A binder for this site has to reconcile two kinds of chemistry: nonpolar side chains that are best shielded from water, and nearby charges that are costly to bury without a partner. The target is a fungal oxo-4-hydroxy-4-carboxy-5-ureidoimidazoline decarboxylase domain-containing protein, and the binder is a helical minibinder of 63 residues.

Target sequence: MASLPPISSLPSLDTEERARVLDTLFEPCRQLHTLSVSLLREKTFSAYDELINAVGNQLRGLFESDLESDAKWLDSILSAHPRLGEKKVDSEQSRKEQAQLNQGDPNEAEKLAELNRKYEETFPGLRYVVFVNGRSRPVIMQDMQRRIERGDLRQEKLDAIQAMCDIASDRAKKLGG

Starting binder sequence: QSLAAFLRYLRERYPDLFELFEEELARGGDMSADERREIYSEAFAEVVHLEQRALRREARRRQ

Computed backbone of the complex, before any changes:
């Protein structure tokens, strides 16, 4: 099982250890390391939720930027999460989260794959990101369909940033951070 | 020559990125020349992004 170091130890860790904290909370992503790894050295946090909020603010900063490179940077970070229903998942935390979701009918797995495809066609460069929070696959698929029908790229990015922060906060609580 | 200058600049300006870049290269003992070139290219692109952001913050502060 992955674990989190005490929040007070982050500035004294080496850079790779701080990068692994980011990978645990969010997902393995080089672009997130570039954005955030020095923040974990340079700022003192009293709790993981404070760190997560600070990273969330950096992501919202990329969202509000008018630079195309910042938009691509944000998109790379948001798409680091595995697709719902993927068989092979890079992150232990994502695997656990998806295992609870994947108790369903194989026919639903095909429908989920099709929804992932349609989502990504509707929002090029994004993957659907949601904090599952114990909800069933049919409920999540209804949410996916609603967001596809809404078709609002800017709101999708804001929702994805918030979902990433909610997921990270849940992970920090479960890992004893 | 230009790689050495880039690495010195990276170490001075972006020390956390320098350490991540060096660790990636150290892990790549079996790495091909093309794979190594890709790592250098990615690091350079990341620095360009950081420099653009720094210049925009400085320009906004002066406006």

All structures here are predicted, and the binding outcomes are computed from their interfaces rather than measured. Each set of replacements is made in the working design, the best binder so far.

## Design 1: H49F

Under H49F, the interface is predicted to become much stronger. On binder helix 3, histidine lay against target S69 and W73; phenylalanine keeps W73 and reaches T34, L35, L62 and D70. A nonpolar ring probably suits this leucine and tryptophan patch better, even though binder R53 loses its salt bridge to target D70. F49 is carried forward.

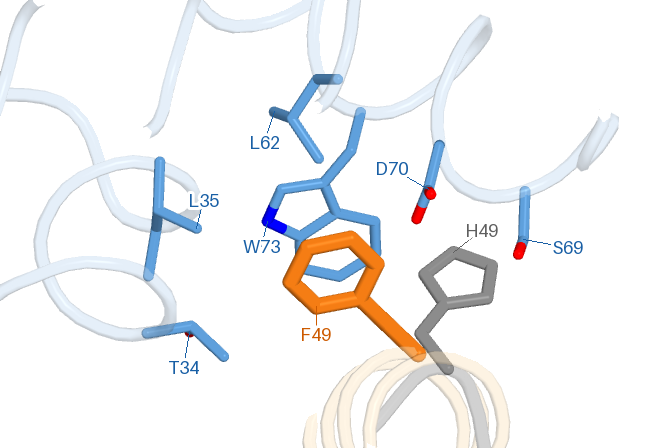
H49F, with the old side chain gray, the new one orange, and target T34, L35, L62, S69, D70 and W73 blue. Only one of the repeated predictions is pictured each time, with dashes for its possible hydrogen bonds; a bond that most other predictions lack is treated as absent in the text.

## Design 2: E42P, R56K

The takeaway for E42P with R56K is that predicted binding deteriorates sharply. These helix 3 positions formed salt bridges with target R30 and D66, respectively. The variant cannot be placed reliably, so there are no new contacts to interpret.

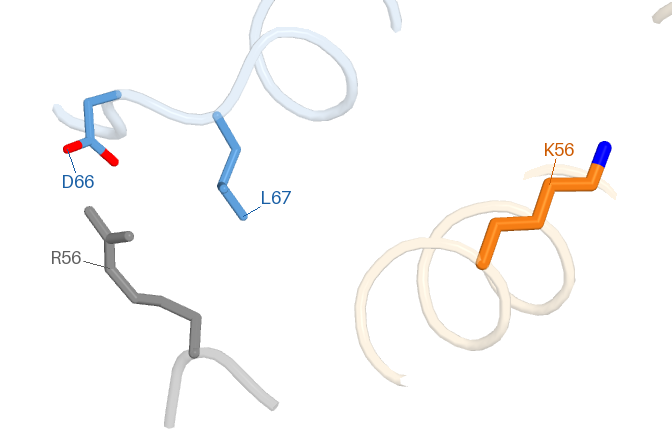
R56K overlaid on the earlier pose, beside target D66 and L67.

## Design 3: E42P, E46S

For E42P with E46S, the prediction is a large loss of affinity. Both glutamates paired with target R30. The binder now shifts, with proline meeting target W73 and serine hydrogen bonding to target Q58 and the L35 backbone. Removing both charges may release an anchor, or proline may distort the helix.

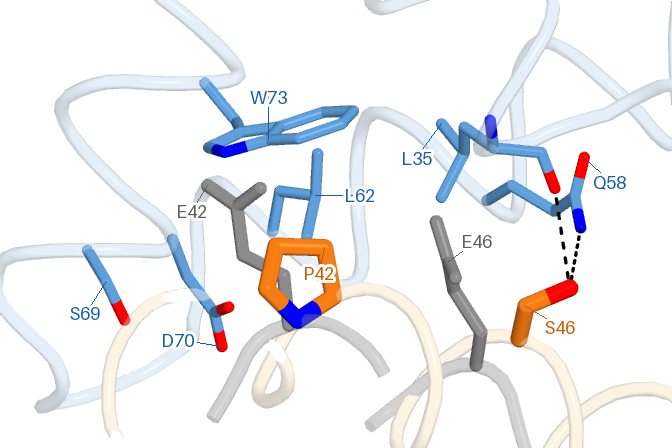
E46S and E42P near target L35, Q58 and W73, with the old binder laid onto the new pose.

## Design 4: E42P

The computed effect of E42P alone is strongly negative. The glutamate paired with target R30, whereas the proline variant finds no dependable placement. Proline removes both the charge and a backbone hydrogen bond donor within helix 3, and either could matter.

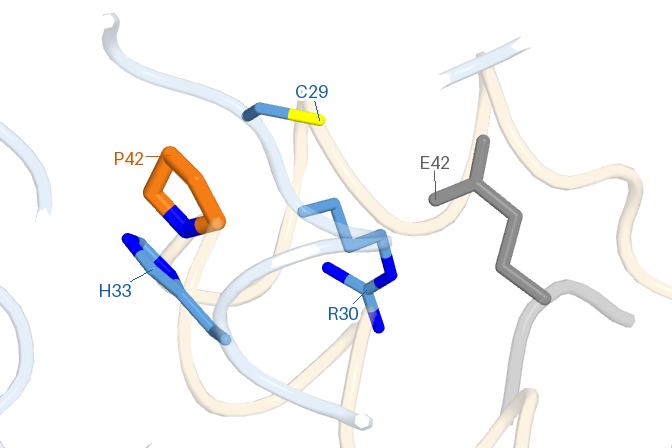
E42P overlaid on the earlier pose, beside target C29, R30 and H33.

## Design 5: E19T, R56I

Under E19T and R56I, the modelled interface becomes neither stronger nor weaker. Threonine on helix 2 still rests against target T15. Isoleucine gives up the salt bridge to target D66, perhaps offset by binder R53 pairing with target D70 again. Binder E42 also lets go of target R30, suggesting that bridge is dispensable. Neither replacement is kept.

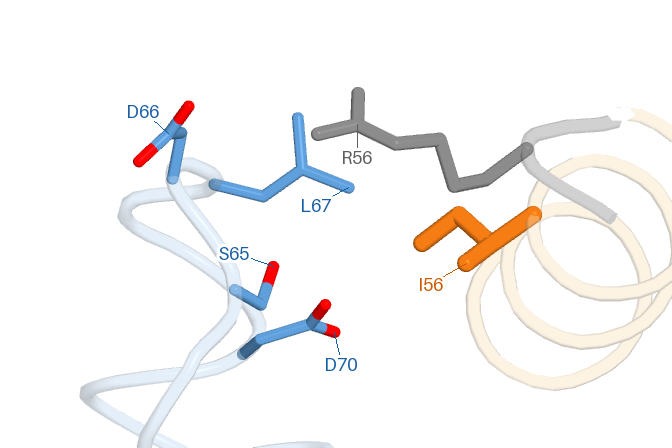
R56I beside target S65, D66, L67 and D70.

## Design 6: E19D, L20F, L50M, R53M

With E19D, L20F, L50M and R53M, expected binding deteriorates greatly. Aspartate adds a hydrogen bond to target T15, phenylalanine extends to target A19 and V37, and the methionines lie against target T34 and L35. Meanwhile, binder E42 and E46 lose contacts with target R30. The bulkier ring may unsettle the fit, but no replacement is isolated.

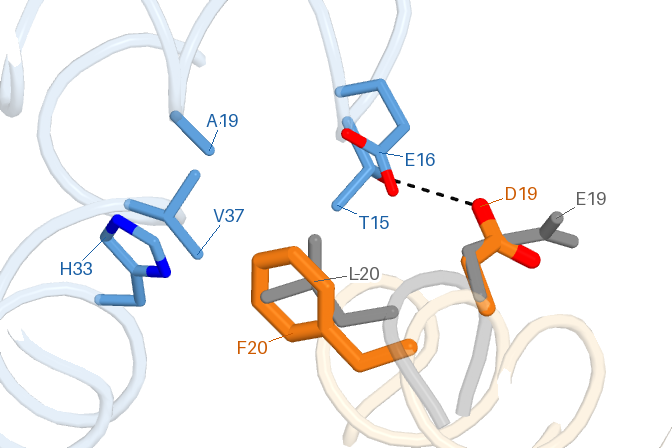
L20F and E19D near target T15, A19, H33 and V37.

## Design 7: S2T, A45E

For S2T with A45E, the prediction is essentially no change in affinity. Binder position 2, in a loop, has no lasting target contact, and position 45 only grazes target W73 with either side chain. The working design still carries H49F alone.

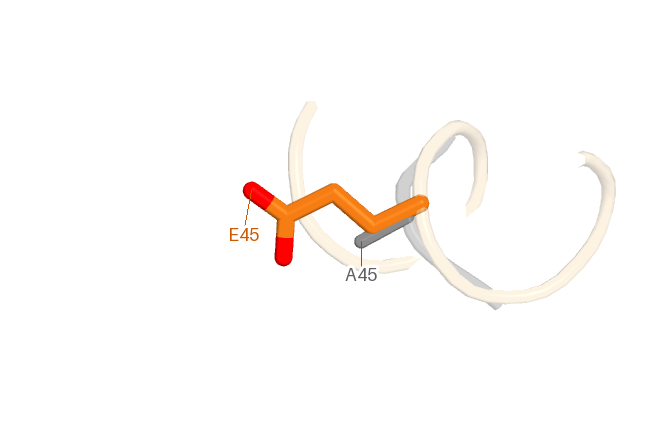
A45E, with no target residue close enough to draw.

## Design 8: Y9H, A45E, E46S, R56K

The effect of Y9H, A45E, E46S and R56K on predicted binding is positive. Binder E45 takes over from E46 in bridging to target R30, while serine hydrogen bonds to target R30 and T34. Lysine keeps the bridge to target D66 and adds a hydrogen bond to S65; binder position 9 stays off the interface. The rearranged polar network plausibly helps, though the credit cannot be divided. All four are carried forward.

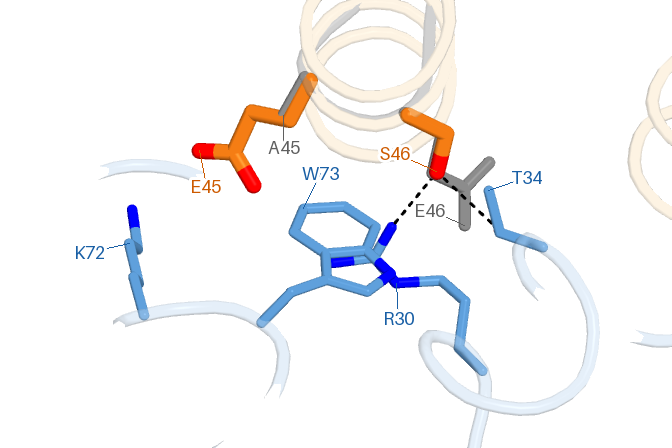
E46S and A45E near target R30, T34, K72 and W73.

## Design 9: E19L, R53F

Under E19L and R53F, the interface is expected to weaken. Leucine still touches target T15 but cannot make glutamate's hydrogen bond. Phenylalanine keeps arginine's contact with target L62 and adds L35, yet the extra packing apparently does not repay the loss of polar groups.

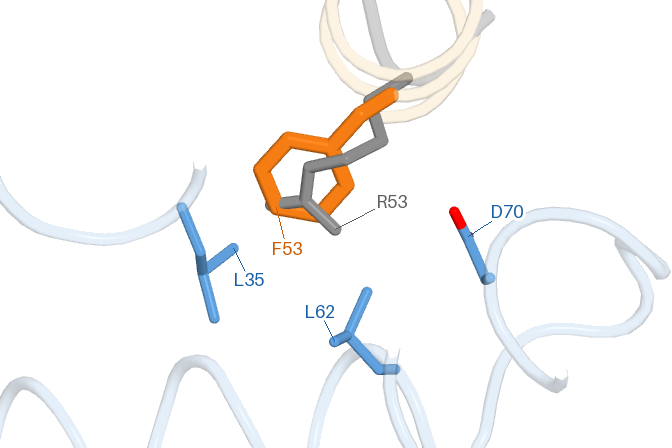
R53F beside target L35, L62 and D70.

## Design 10: L20H

The takeaway for L20H is that modelled binding deteriorates. Leucine on helix 2 nestled against target T15 and H33; histidine trades this for a hydrogen bond to target E16. That bond, competing with water, is probably worth less than the nonpolar packing.

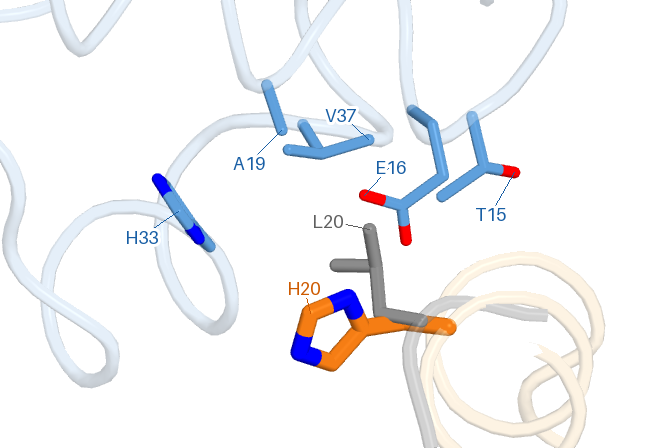
L20H among target T15, E16, A19, H33 and V37.

## Design 11: E19P, E45D, F49T, R53M

For E19P, E45D, F49T and R53M, a large loss of affinity is predicted. The original residues engaged target T15, R30 and the patch around L62, but the variant has no trustworthy pose. A proline in helix 2 and removal of the aromatic ring are both plausible causes.

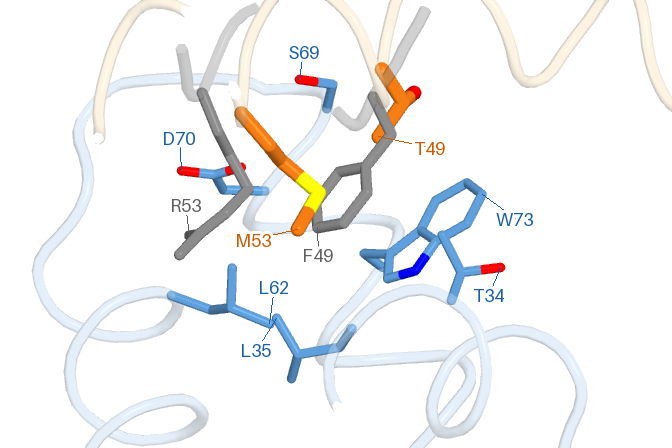
F49T and R53M overlaid on the earlier pose, near target L35, L62 and W73.

## Design 12: E23A, K56Y

The computed effect of E23A with K56Y on binding is positive. Alanine on helix 2 still touches target E16 without setting a like charge beside it. Tyrosine gives up lysine's salt bridge but lies along the target's S65, D66 and L67 loop, hydrogen bonding to the side chain and backbone of D66. Relieved repulsion and a closer fit could each contribute, and both replacements join the working design.

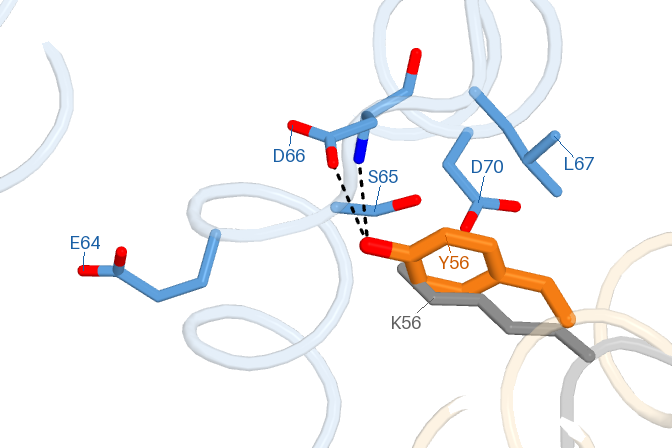
K56Y beside target E64, S65, D66, L67 and D70.

## Design 13: E42P, Q52A

Under E42P and Q52A, the predicted interface becomes weaker. Proline stays against target R30 but loses the salt bridge and backbone hydrogen bond. Further along helix 3, alanine drops glutamine's hydrogen bond to target S69. Either loss could contribute.

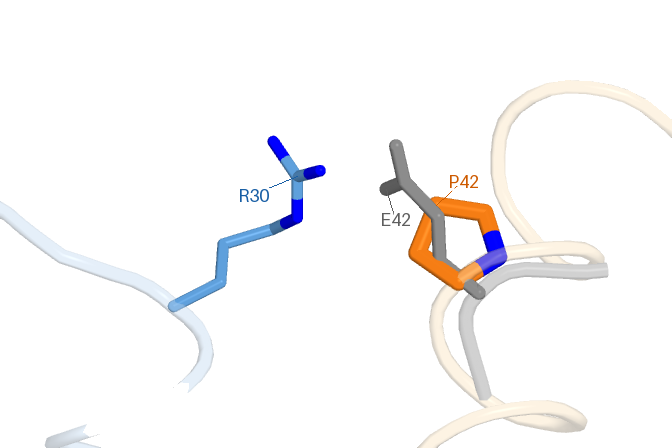
E42P beside target R30.

## Design 14: A4E, R60L

With A4E and R60L, expected binding holds steady. Binder position 4 on helix 1 stays off the interface, and leucine loses only a glancing contact with target D66. Binder Y56 also loses a hydrogen bond to D66, apparently at little cost. Neither replacement is kept.

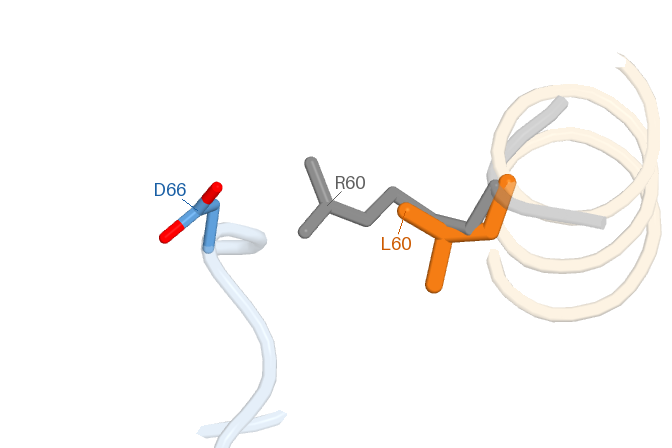
R60L near target D66.

## Design 15: P15L, F49V, L50T, Y56F

For P15L, F49V, L50T and Y56F, the prediction is a steep loss of affinity. The binder shifts: valine only brushes target L67, threonine leaves target T34, and phenylalanine makes none of tyrosine's loop contacts. Binder position 15 was marginal already. Helix 3 seems to lose several footholds together.

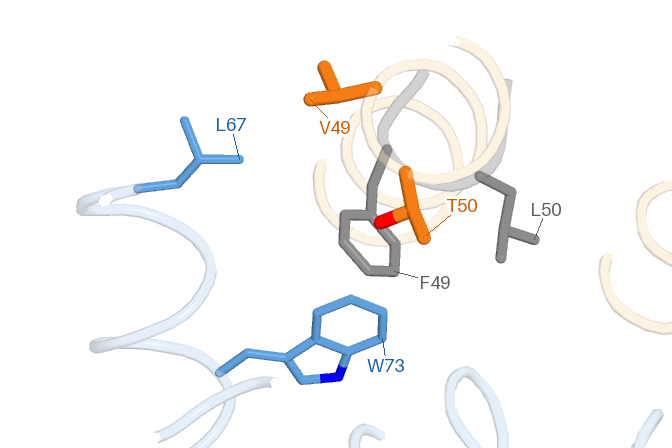
F49V and L50T near target L67 and W73, with the old binder laid onto the new pose.

## Design 16: Q52A

The modelled effect of Q52A on binding is neutral. Alanine only skims target L67 and S69, so glutamine's hydrogen bond to S69 appears expendable. This points to proline as the liability in design 13. The working design retains Q52.

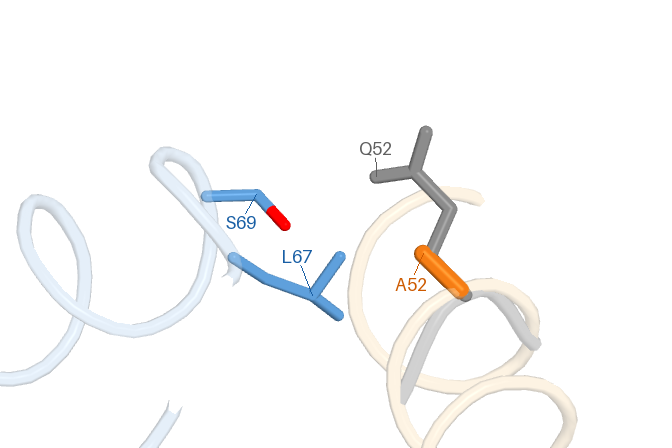
Q52A near target L67 and S69.

## Design 17: R53K, R60Y

Under R53K and R60Y, the interface is predicted to weaken. Lysine loses arginine's packing against target L35, and the new tyrosine finds no steady partner where arginine grazed target D66. Binder Y56 also loses contact with target S65 and its bond to the D66 backbone, so the cost may be partly indirect.

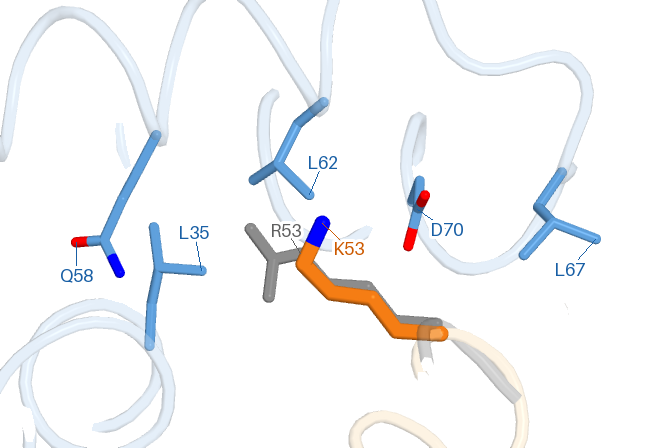
R53K near target L35, L62, L67 and D70.

## Design 18: E42A, S46R

The takeaway for E42A with S46R is that computed binding holds steady. Alanine touches target R30 without the salt bridge, while arginine preserves the hydrogen bond to target T34 but brings a like charge near R30. The contacts do not explain this tolerance, though it suggests that proline's problem at binder position 42 is conformational. Neither replacement is kept.

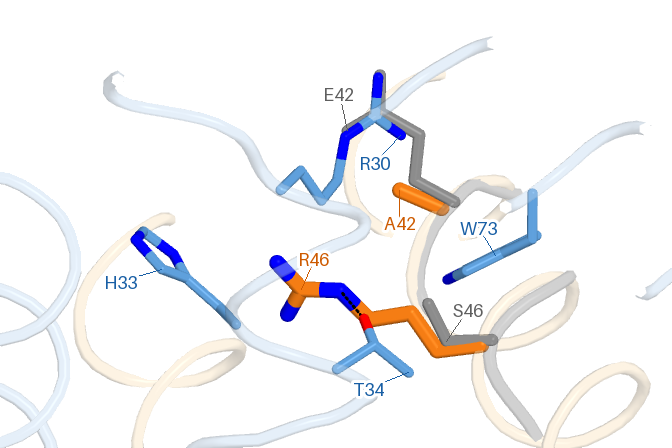
S46R and E42A near target R30, H33, T34 and W73.

## Design 19: E19F, F49Q, R53M, Y56K

For E19F, F49Q, R53M and Y56K, predicted affinity falls sharply. Glutamine retains only target W73 from the ring's contacts, although methionine touches both L35 and W73. Binder position 19 loses its hydrogen bond to target T15, and lysine trades tyrosine's loop packing for polar links to target S65 and D70. Poorer coverage of the nonpolar patch probably contributes.

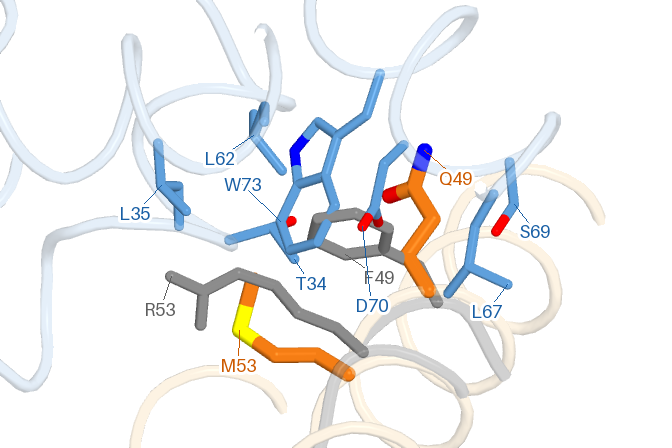
F49Q and R53M near target T34, L35, L62 and W73.

## What the target wants

The best binder overall is design 12, predicted to bind much better than the start, with a confidently modelled interface. It carries Y9H, E23A, A45E, E46S, H49F and R56Y.

Final binder sequence: QSLAAFLRHLRERYPDLFELFEAELARGGDMSADERREIYSEAFESVVFLEQRALYREARRRQ

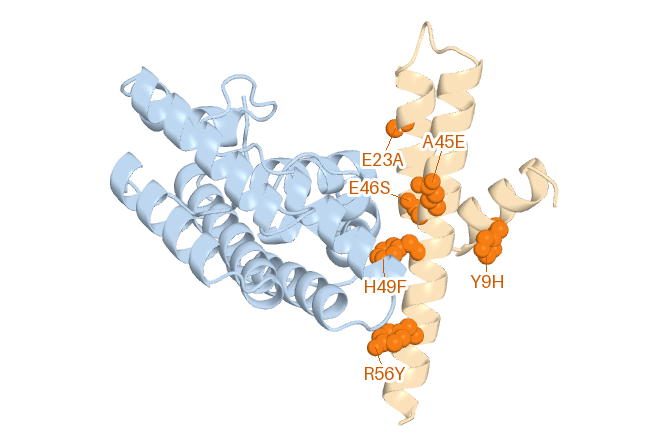
The final complex, with the target pale blue, the binder pale orange, and side chains that differ from the start as orange spheres.

Above all, the predictions favor phenylalanine at binder position 49, against target L35, L62 and W73. It is the only gain traced to a single replacement, and every design that removes it fares much worse, albeit with other changes present. Elsewhere on helix 3, they favor an acid at 45 facing target R30, a hydrogen bonding group at 46 for target T34, and tyrosine at 56 along the target's D66 loop, all inferred from combined replacements.

On helix 2, the favored arrangement puts leucine at 20 against target T15 and H33, and a small neutral residue at 23 beside target E16. Binder D16 pairs with target R18 and R41, and binder R27 with target E16, though neither position is varied.

The predictions argue against proline at binder position 42, histidine at 20, and small or polar residues at 49. Arginine at 53 is tentatively worth keeping, since its substitutes appear only in losing combinations, whereas the binder's hydrogen bond from Q52 appears optional.